The target is translation initiation factor IF-1, a small bacterial protein that helps the ribosome begin making proteins. The antibody's site spans several strands and their loops, with a hydrophobic patch beside a largely acidic surface.

Target sequence: MAQSRNQAIDGVVTEALPNTMFKVELSDGREILATLKGILRRRYVRIFPGDNVKVEMTQYDKDRGRIVFKYRK

Starting antibody Fv: VH: QVQLVQSGAEVKKPGASVKVSCKASGYTPSYSFLNWMRQAPGQGLEWMGWIFILLAYPKYADKFQGRVTFTLDTSISTAYMELSRLRSDDTAVYYCARDNLSIGTPPYWGQGTLVTVSS VL: DVVMTQSPLSLPVTLGQPASISCRSSQSLLNSLGRTRLHWYLQKPGQSPQLLIYKASNRASGVPDRFSGSGSGTDFTLKISRVEAEDVGVYYCMQDLQTPYTFGQGTKLEIK

This is the structural model for those sequences.
């Protein structure tokens, strides 16, 4: 059984930035920068401030993550 | 460990421009936002906008859109705020303040730069 | 724009007594995660503002535990359990839920 190195955590997008970057407030209170996972980009998923997202974090990078899912509203 | 040191006080005439500098002493993380605020004499605080350091990407409050420009010179760890077409109600102390991603709002600010606009 | 309204605007206090400052926002400051985007700053005489409380109730580093923040939604309170001479200055609430970020008018605390 392999230990997962990535943790998924819910967040809300607070800013959309150039180069497919986003400022995200995580449910644990952290403010991080996230990029968009390639599958979401290929599906033409657009991310706006206020969107609820799931972010994949590693145990070793506390300031950056990757948006892997956008919750529907 | 980061201190923000701003340029000195300035006196300007109406219609002129002013450029206030904000130099970070010590290490400056690229994943931070530098905010600009101002405070007219005897009055409260007003947010002017921020610049995202990594990409030099600014966001301006609508009130200042078209008159303010934020820029960076990363070679000397310095940010600039330029306000054009000055008028007397632009007289204020101008502050820079760098956020901390872990808490999301800037804990300490630069010392402030008084800009006086008078004829 | 989110309007932030503070009361009182002037707060004379006897040394050692408690003080309480109110801040009301024109709309909820809760984000979709239930986190409150309300902060408190103190501007001491002749100084730049400094952060006291972030996200309604978290004390910034170095802030004494006599300062506490509470509230949610649209109504927020900053309390000082025992006022000291160094607490003199102007207190501002501030929201950063949405741009433009906005401040309350300020509450001037002074020793009577």
């Amino acid at each position: 059984m392999a230990q997962s190195r990535n943790q998924a955590i819910d967040g809300v997008v607070t800013e959309a930035l150039p180069n497919t970057m986003f400022k995200v407030e995580l449910s644990d209170g952290r403010e991080i920068l996230a990029t968009l996972k390639g599958i979401l980009r290929r599906r033409y998923v657009r991310i706006f401030p206020g969107d609820n997202v799931k972010v994949e974090m590693t145990q070793y990078d506390k300031d950056r993550g990757r948006i892997v899912f956008k919750y529907r509203k | 460990q980061v201190q923000l040191v701003q340029s000195g006080a300035e006196v300007k005439k109406p219609g002129a421009s002013v450029k206030v500098s904000c130099k970070a002493s010590g290490y400056t993380p690229s994943y931070s936002f530098l905010n600009w605020m101002r405070q007219a004499p005897g009055q409260g605080l007003e947010w002017m906008g921020w610049i995202f350091i990594l990409l030099a990407y600014p966001k301006y409050a609508d009130k200042f859109q078209g008159r303010v420009t934020f820029t960076l010179d990363t070679s000397i760890s310095t940010a600039y705020m330029e306000l054009s077409r000055l008028r007397s109600d632009d007289t204020a102390v101008y502050y820079c303040a760098r956020d901390n991603l872990s808490i999301g709002t800037p804990p300490y600010w630069g010392q402030g730069t008084l800009v006086t606009v008078s004829s | 724009d989110v309007v932030m309204t503070q009361s009182p605007l002037s707060l004379p206090v006897t040394l050692g007594q408690p003080a309480s400052i109110s801040c009301r926002s024109s709309q909820s400051l809760l984000n979709s995660l239930g986190r409150t985007r309300l902060h408190w700053y103190l501007q001491k005489p002749g100084q730049s503002p400094q952060l006291l409380i972030y996200k309604a109730s978290n004390r910034a580093s170095g802030v004494p535990d006599r300062f506490s923040g509470s509230g949610s939604g649209t109504d927020f309170t900053l309390k000082i359990s025992r006022v000291e001479a160094e607490d003199v200055g102007v207190y501002y609430c501030m929201q950063d839920l949405q741009t433009p970020y906005t401040f309350g008018q300020g509450t001037k605390l002074e020793i009577k």

All structures and binding effects here are predictions from computer models of the interface, not measurements. H: and L: mark the antibody's heavy and light chains, each numbered sequentially, and residues without a prefix belong to the target.

At the start, the heavy chain covers the patch formed by Leu17, Pro18, Met21 and Leu33, while basic light-chain residues meet Glu25 and Glu31. Each mutant is compared with its parent, the best design so far.

The first mutant changes H:tyrosine 57 to aspartate and L:tyrosine 101 to arginine. The heavy-chain ring rests on Leu17 and Pro18, while the light-chain ring grazes Glu15. Predicted binding is reduced, so the parent stays. H:Asp57 keeps only Pro18, and L:Arg101 sits near the positive Lys23. Lost hydrophobic cover and charge repulsion may both contribute.

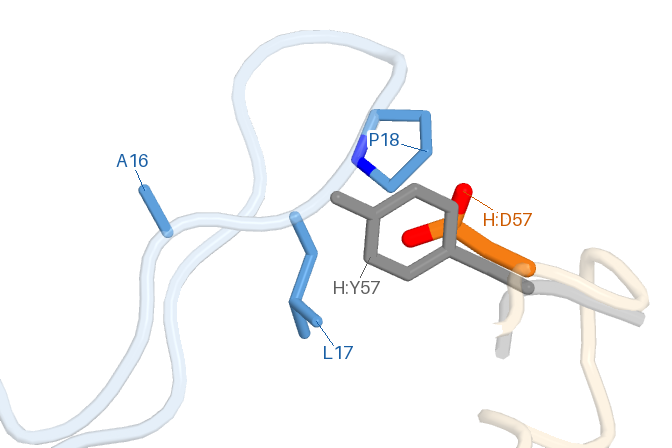
H:tyrosine 57 to aspartate beside Ala16, Leu17 and Pro18, with the old side chain gray, the new one orange and target residues blue. Here and below, any dashes link polar atoms that lie close in one sampled model; only those that persist from model to model count as bonds in the text.

Next come H:phenylalanine 52 to tyrosine, H:aspartate 99 to tyrosine and L:serine 32 to valine. In the parent, the phenylalanine touches Leu17, Met21 and Leu33, the aspartate pairs with Lys23, and the serine hydrogen-bonds to Asn52. This set is expected to hurt and is dropped. H:Tyr52 loses Met21, H:Tyr99 replaces the salt bridge with hydrogen bonds to Lys23 and Glu31, and L:Val32 offers Val12 and Asn52 only packing. The new contacts apparently fail to repay the losses.

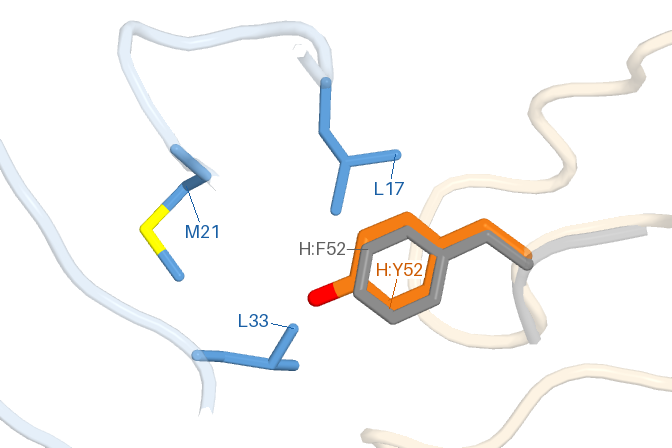
H:phenylalanine 52 to tyrosine, with Leu17, Met21 and Leu33.

Another mutant takes H:tyrosine 31 to aspartate, H:leucine 101 to methionine and L:arginine 35 to phenylalanine. The tyrosine lies against Leu33, the leucine shares a backbone hydrogen bond with Glu31, and the arginine touches Glu25 and Gly29 while bonding to Ser27's backbone. Predicted binding is essentially unchanged, and the parent stays. H:Asp31 still meets Leu33, H:Met101 touches Glu31 and Ile32, and L:Phe35 covers Glu25, Ser27 and Gly29. Added packing may offset the lost hydrogen bonds.

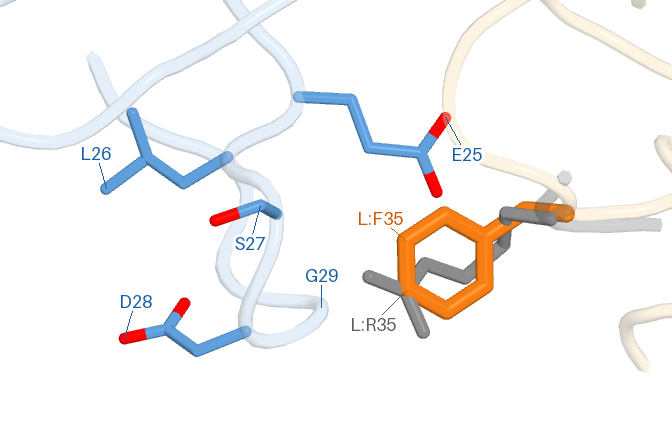
L:arginine 35 to phenylalanine along the stretch from Glu25 to Gly29.

H:leucine 55 to glycine is tried with H:leucine 101 to histidine and H:glycine 104 to histidine. H:Leu55 covers Pro18 and Asn19, H:Leu101 bonds to Glu31, and H:Gly104 brushes that same glutamate. The combination is predicted to be damaging and is set aside. H:His104 gains a backbone hydrogen bond to Glu31, but H:His101 leaves Glu31 for Asp63, and H:Gly55 has no lasting contact. Losing both a hydrophobic side chain and the original backbone pairing probably outweighs the gain.

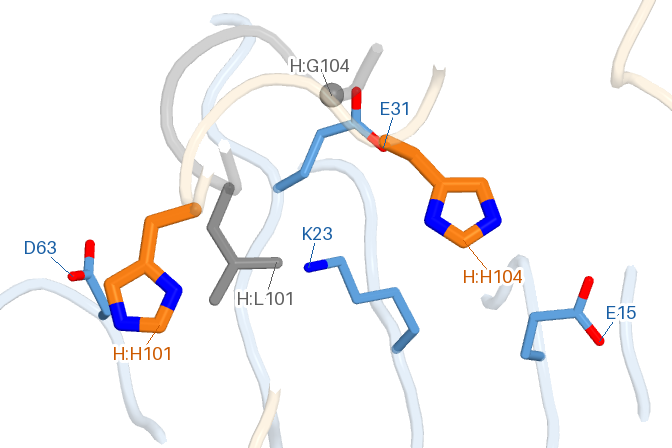
H:leucine 101 to histidine and H:glycine 104 to histidine, with Lys23, Glu31 and Asp63.

The following edits are H:tyrosine 57 to leucine, H:lysine 59 to arginine and L:serine 32 to threonine. They alter the ring on Leu17 and Pro18, the salt bridge to Glu15 and the hydrogen bond to Asn52. Predicted binding is sharply reduced, and the mutant is discarded. It cannot be placed reliably on the target, so there are no contacts to explain the loss.

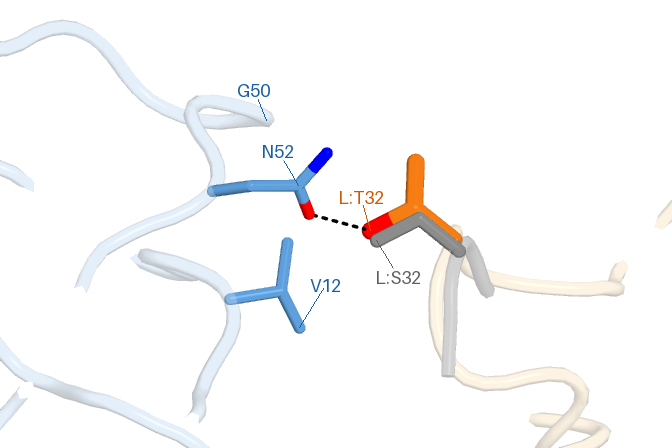
L:serine 32 to threonine near Val12, Gly50 and Asn52.

H:tyrosine 31 to asparagine comes with H:leucine 34 to methionine and H:leucine 101 to methionine. H:Tyr31 touches Leu33, H:Leu101 engages Glu31, and H:Leu34 has no stable target partner. These edits are predicted to be tolerated, without a gain, and are not kept. H:Asn31 hydrogen-bonds to Asp63, while H:Met101 keeps the Glu31 backbone bond and reaches Lys23 and Ile32. With some earlier packing gone, this looks like an even trade.

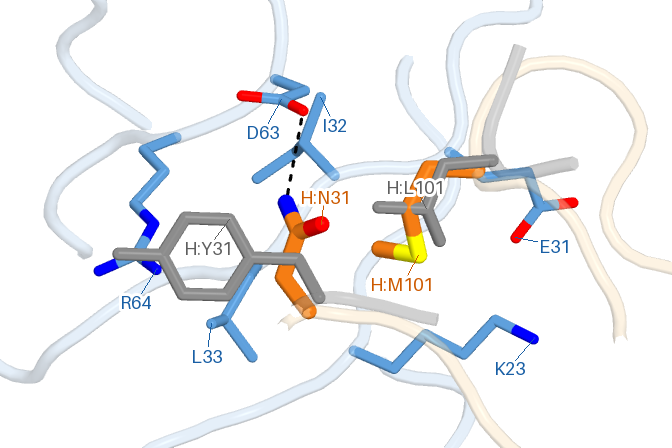
H:leucine 101 to methionine and H:tyrosine 31 to asparagine, with Lys23, Glu31, Ile32, Leu33 and Asp63.

On the light chain, a mutant pairs L:arginine 35 to isoleucine with L:arginine 37 to asparagine. The former arginine contacts Glu25, Ser27 and Gly29, and the latter forms salt bridges with Glu25 and Glu31. The pair is expected to hurt badly, so the parent stands. No dependable bound arrangement emerges. Removing positive charge opposite the glutamates is a plausible cause, and the earlier tolerance of L:Phe35 casts suspicion on the loss of L:Arg37.

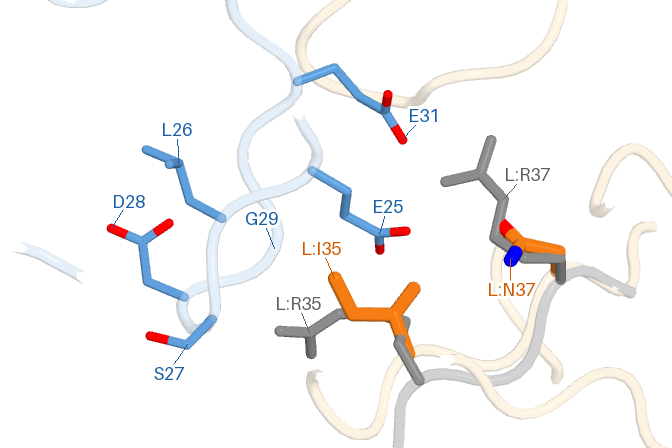
L:arginine 35 to isoleucine and L:arginine 37 to asparagine, overlaid on the parent's pose near Glu25, Ser27, Gly29 and Glu31.

H:tyrosine 31 to asparagine returns alongside H:phenylalanine 52 to leucine. Both rings touch Leu33, and the phenylalanine also reaches Leu17 and Met21. Predicted binding is improved, and this mutant becomes the parent. H:Asn31 keeps Leu33 and bonds to Asp63's backbone, while H:Leu52 holds Leu17 and Leu33. Nearby, H:Phe33 gains Leu33 and H:Leu55 gains Met21, although H:Asp99 loses its bridge to Lys23. The smaller side chains may together let the loops settle better over the patch.

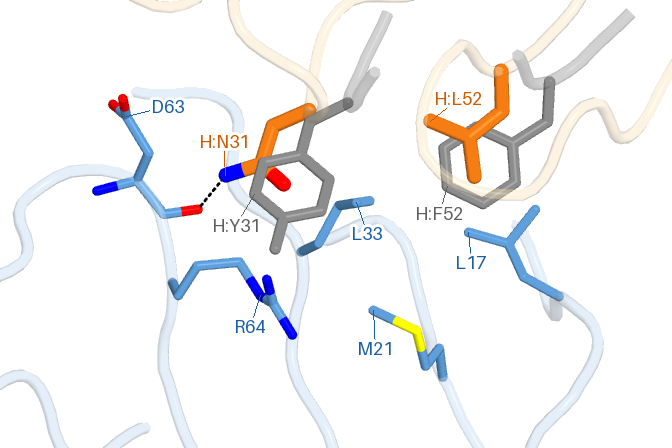
H:tyrosine 31 to asparagine and H:phenylalanine 52 to leucine, with Leu17, Met21, Leu33 and Asp63.

This parent receives H:serine 102 to alanine and L:arginine 35 to phenylalanine. The serine skims Gly29, and the arginine now bridges to Glu25 and bonds to the backbones of Leu26 and Ser27. Predicted binding is about the same, and neither edit is kept. H:Ala102 remains marginal, L:Phe35 lies over Glu25, Ser27 and Gly29, and L:Leu33 picks up Leu26 and Ser27. Packing seems able to replace polar contacts here.

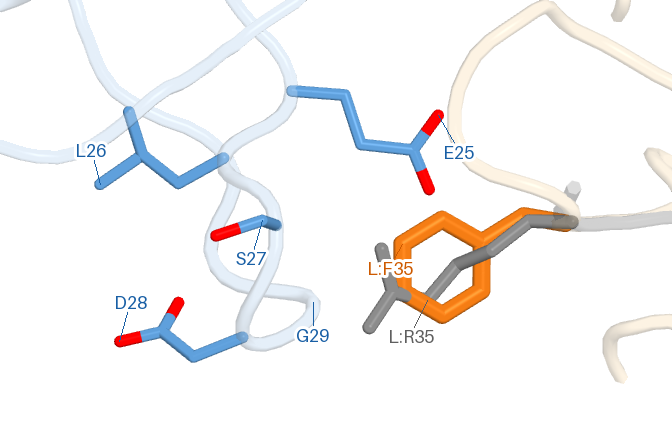
L:arginine 35 to phenylalanine beside Glu25, Leu26, Ser27 and Gly29.

Next are L:serine 32 to threonine and L:threonine 99 to lysine, at residues that respectively bond to Asn52 and just reach Glu15. The predicted effect is neutral, leaving the parent in place. L:Thr32 preserves the hydrogen bond with its own hydroxyl. L:Lys99 forms a salt bridge with Glu15 as H:Lys59 loses one, so the glutamate appears simply to change partners.

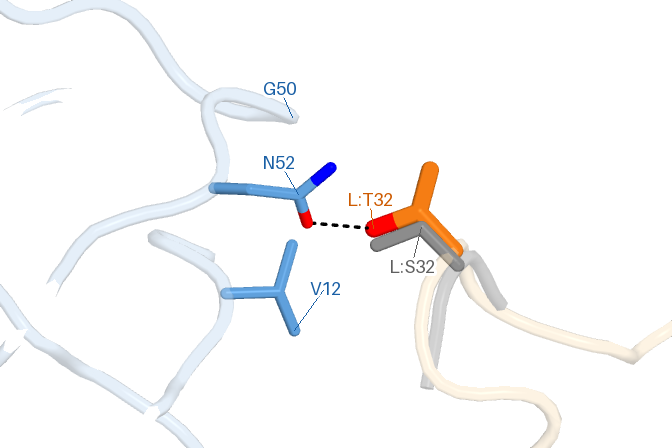
L:serine 32 to threonine, with Val12, Gly50 and Asn52.

H:leucine 52 to phenylalanine is combined with H:proline 107 to leucine and L:arginine 35 to phenylalanine. The leucine sits on Leu17 and Leu33, the proline has no regular target contact, and the arginine holds Glu25, Leu26 and Ser27. Predicted binding is reduced, and the set is dropped. L:Phe35 packs as before and H:Phe52 keeps the leucine's partners. The H:Asp99 bridge to Lys23 returns, but H:Asn31 loses its Asp63 bond, H:Phe33 loses Leu33 and H:Leu55 loses Met21. The restored ring may displace its neighbors, though the proline edit could also matter.

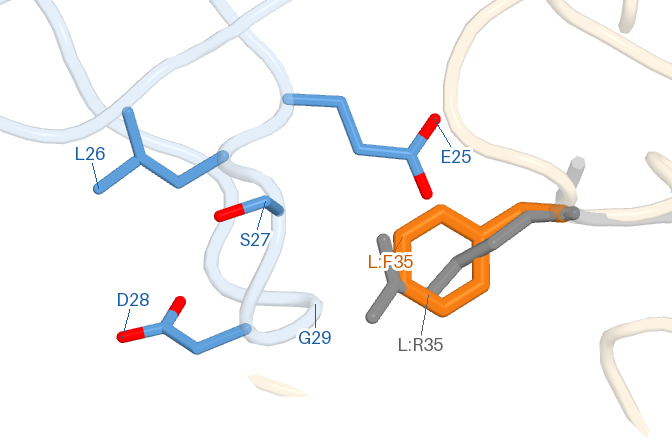
L:arginine 35 to phenylalanine against residues Glu25 through Gly29.

A further mutant changes H:asparagine 31 to arginine, H:phenylalanine 33 to glutamate and L:arginine 35 to lysine. The asparagine contacts Leu33 and Asp63, the ring covers Lys23 and Leu33, and the arginine engages Glu25 through Ser27. This is predicted to be severely damaging and is rejected. H:Arg31 bridges to Asp61 and Asp63 but approaches the positive Arg64, H:Glu33 pairs with Lys23, and L:Lys35 scarcely reaches Glu25 and Ser27. Charges are costly to remove from water, so the new bridges probably cannot replace the lost packing and hydrogen bonds.

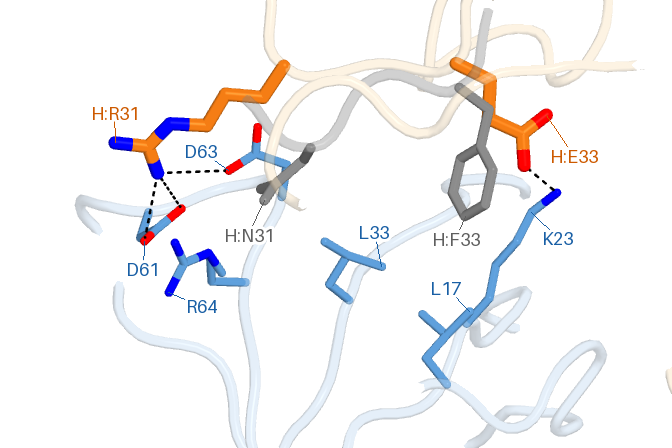
H:asparagine 31 to arginine and H:phenylalanine 33 to glutamate, with Lys23, Leu33, Asp61, Asp63 and Arg64.

H:leucine 101 to methionine and L:arginine 35 to phenylalanine now join L:alanine 60 to leucine. H:Leu101 bonds to Glu31's backbone and touches Asp63, L:Arg35 holds Glu25 through Ser27, and L:Ala60 has no consistent partner. The trio is predicted to be advantageous and becomes the parent. H:Met101 retains the backbone bond and packs against Ile32, Lys62 and Asp63. L:Phe35 covers Glu25, Ser27 and Gly29, L:Leu33 gains Leu26 and Ser27, and L:Leu60 stays off the target. Broader packing is a likely reason, but no single edit can be credited.

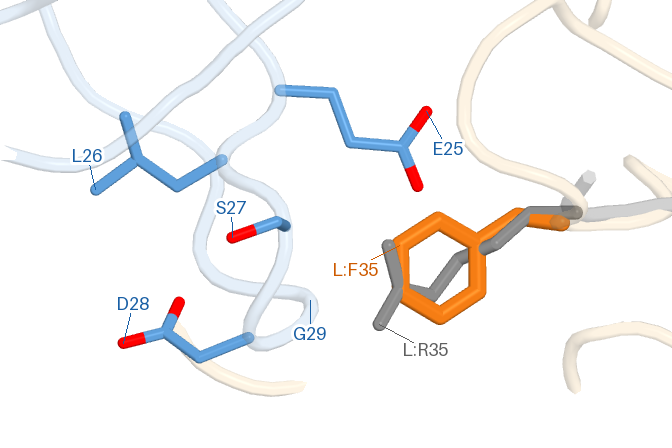
L:arginine 35 to phenylalanine, with Glu25, Ser27 and Gly29.

The next pair is H:serine 30 to leucine and L:arginine 37 to lysine. The serine hydrogen-bonds to Arg64, and the arginine bridges Glu25 and Glu31. The pair is predicted to be tolerated, and the parent stays. H:Leu30 gives up Arg64, while L:Lys37 keeps both salt bridges. This suggests that the serine's bond is dispensable and that either positive side chain suits the glutamates.

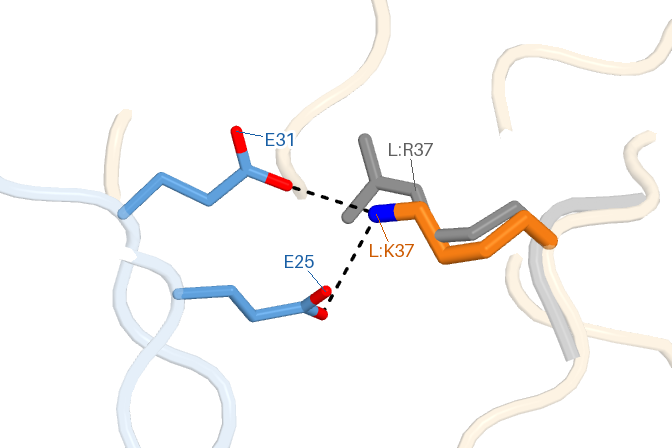
L:arginine 37 to lysine beside Glu25 and Glu31.

H:isoleucine 103 to leucine, H:proline 106 to isoleucine and L:threonine 36 to asparagine all alter residues without a persistent target contact. Together they are expected to help, and they are carried forward. H:Leu103 only brushes Gly29, and the other two remain out of contact. H:Met101 loses Lys62 and Asp63, and H:Asp99 comes near the similarly charged Glu31. These contacts do not explain the gain, though a change in loop shape might.

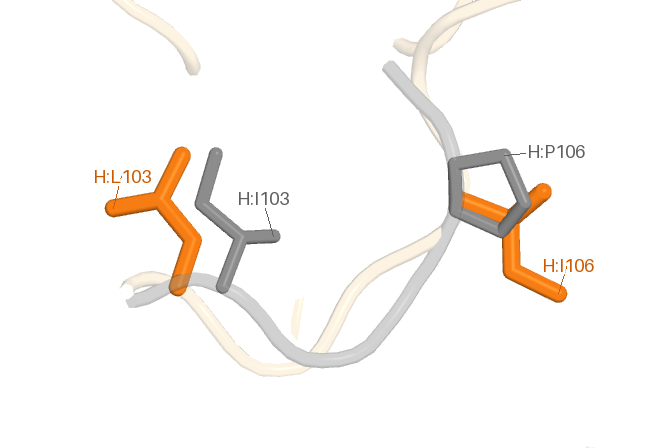
H:isoleucine 103 to leucine and H:proline 106 to isoleucine, with no target residue close enough to draw.

Then come H:phenylalanine 33 to leucine, H:tyrosine 57 to glutamate and H:glycine 104 to histidine. The phenylalanine rests on Lys23 and Leu33, the tyrosine on Leu17 and Pro18, and the glycine grazes Gly29 and Glu31. Predicted binding is greatly reduced, so the parent is retained. The modelled complex is too uncertain to read, but removing both rings and putting a charge by the hydrophobic patch could be responsible.

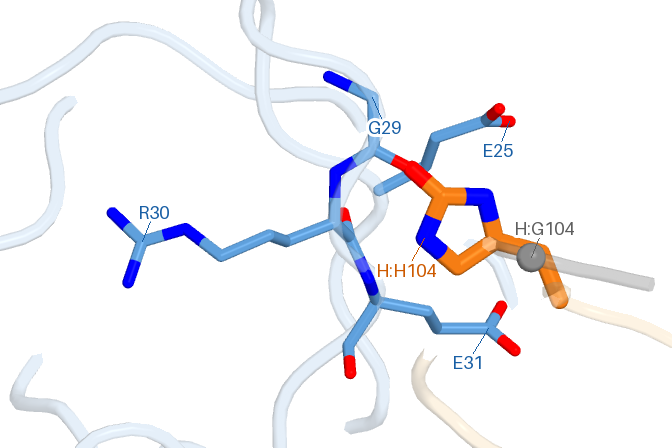
H:glycine 104 to histidine near Glu25, Gly29, Arg30 and Glu31.

Another set takes H:proline 29 to serine, H:serine 30 to leucine and H:threonine 105 to valine. Of these, only H:Ser30 has even a light contact, with Arg64. Predicted binding is unchanged overall, and the edits are left behind. H:Ser29 gains a hydrogen bond to Asp63, while H:Asn31 loses its own and leans on Arg64, apparently a balanced exchange.

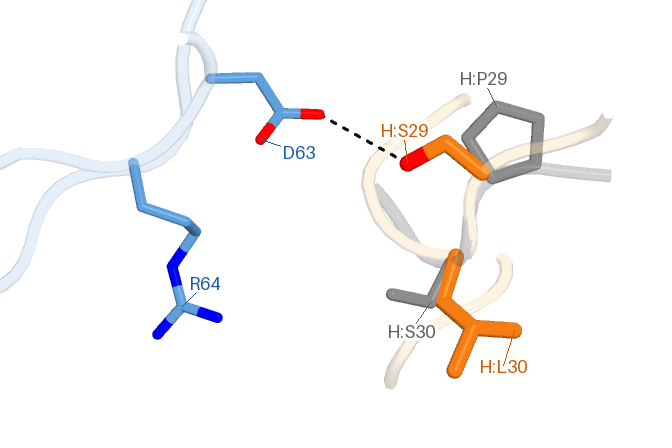
H:proline 29 to serine and H:serine 30 to leucine, with Asp63 and Arg64.

H:serine 102 to alanine is paired with H:threonine 105 to valine. The serine skims Gly29 and Arg30, and the threonine has no settled contact. The edits are expected to make little difference, and the parent stays. H:Ala102 skims the same residues, H:Val105 remains uninvolved, and H:Asn31 adds a hydrogen bond to Asp63. Neither removed hydroxyl seems important.

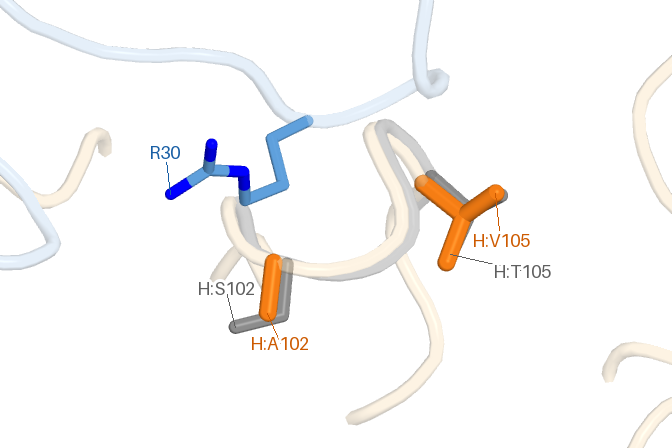
H:serine 102 to alanine and H:threonine 105 to valine, with Arg30.

That parent is the best design overall, with a confidently modelled interface and predicted binding much improved over the start. Its edits give it H:Asn31, H:Leu52, H:Met101, H:Leu103, H:Ile106, L:Phe35, L:Asn36 and L:Leu60.

Final antibody Fv: VH: QVQLVQSGAEVKKPGASVKVSCKASGYTPSNSFLNWMRQAPGQGLEWMGWILILLAYPKYADKFQGRVTFTLDTSISTAYMELSRLRSDDTAVYYCARDNMSLGTIPYWGQGTLVTVSS VL: DVVMTQSPLSLPVTLGQPASISCRSSQSLLNSLGFNRLHWYLQKPGQSPQLLIYKASNRLSGVPDRFSGSGSGTDFTLKISRVEAEDVGVYYCMQDLQTPYTFGQGTKLEIK

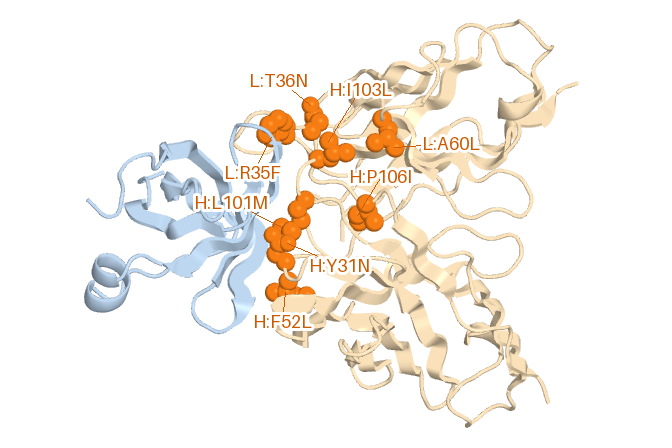
The whole final complex, with the target pale blue, the antibody pale orange and side chains that differ from the start as orange spheres.

The predictions favor hydrophobic cover over Leu17, Pro18, Met21 and Leu33, supplied by the rings of H:Phe33 and H:Tyr57 and by H:Leu52, H:Leu54 and H:Leu55. At the edge, the small, polar H:Asn31 reaches Asp63, while H:Met101 combines packing on Ile32 with a backbone bond to Glu31.

Opposite the acidic surface, they favor positive charge: L:Arg37 or a lysine in its place for Glu25 and Glu31, L:Lys55 for Glu25, and a lysine such as H:Lys59 for Glu15. L:Leu33 and L:Phe35 provide nonpolar cover from Glu25 to Gly29, and a small hydroxyl side chain like L:Ser32 suits Asn52.

Because the edits came in groups, the cautions are inferences. The predictions argue against putting acids in place of H:Phe33 or H:Tyr57, shrinking those rings, stripping H:Leu55 of its side chain, or neutralizing L:Arg37. They also give no reason to sacrifice established packing for extra salt bridges.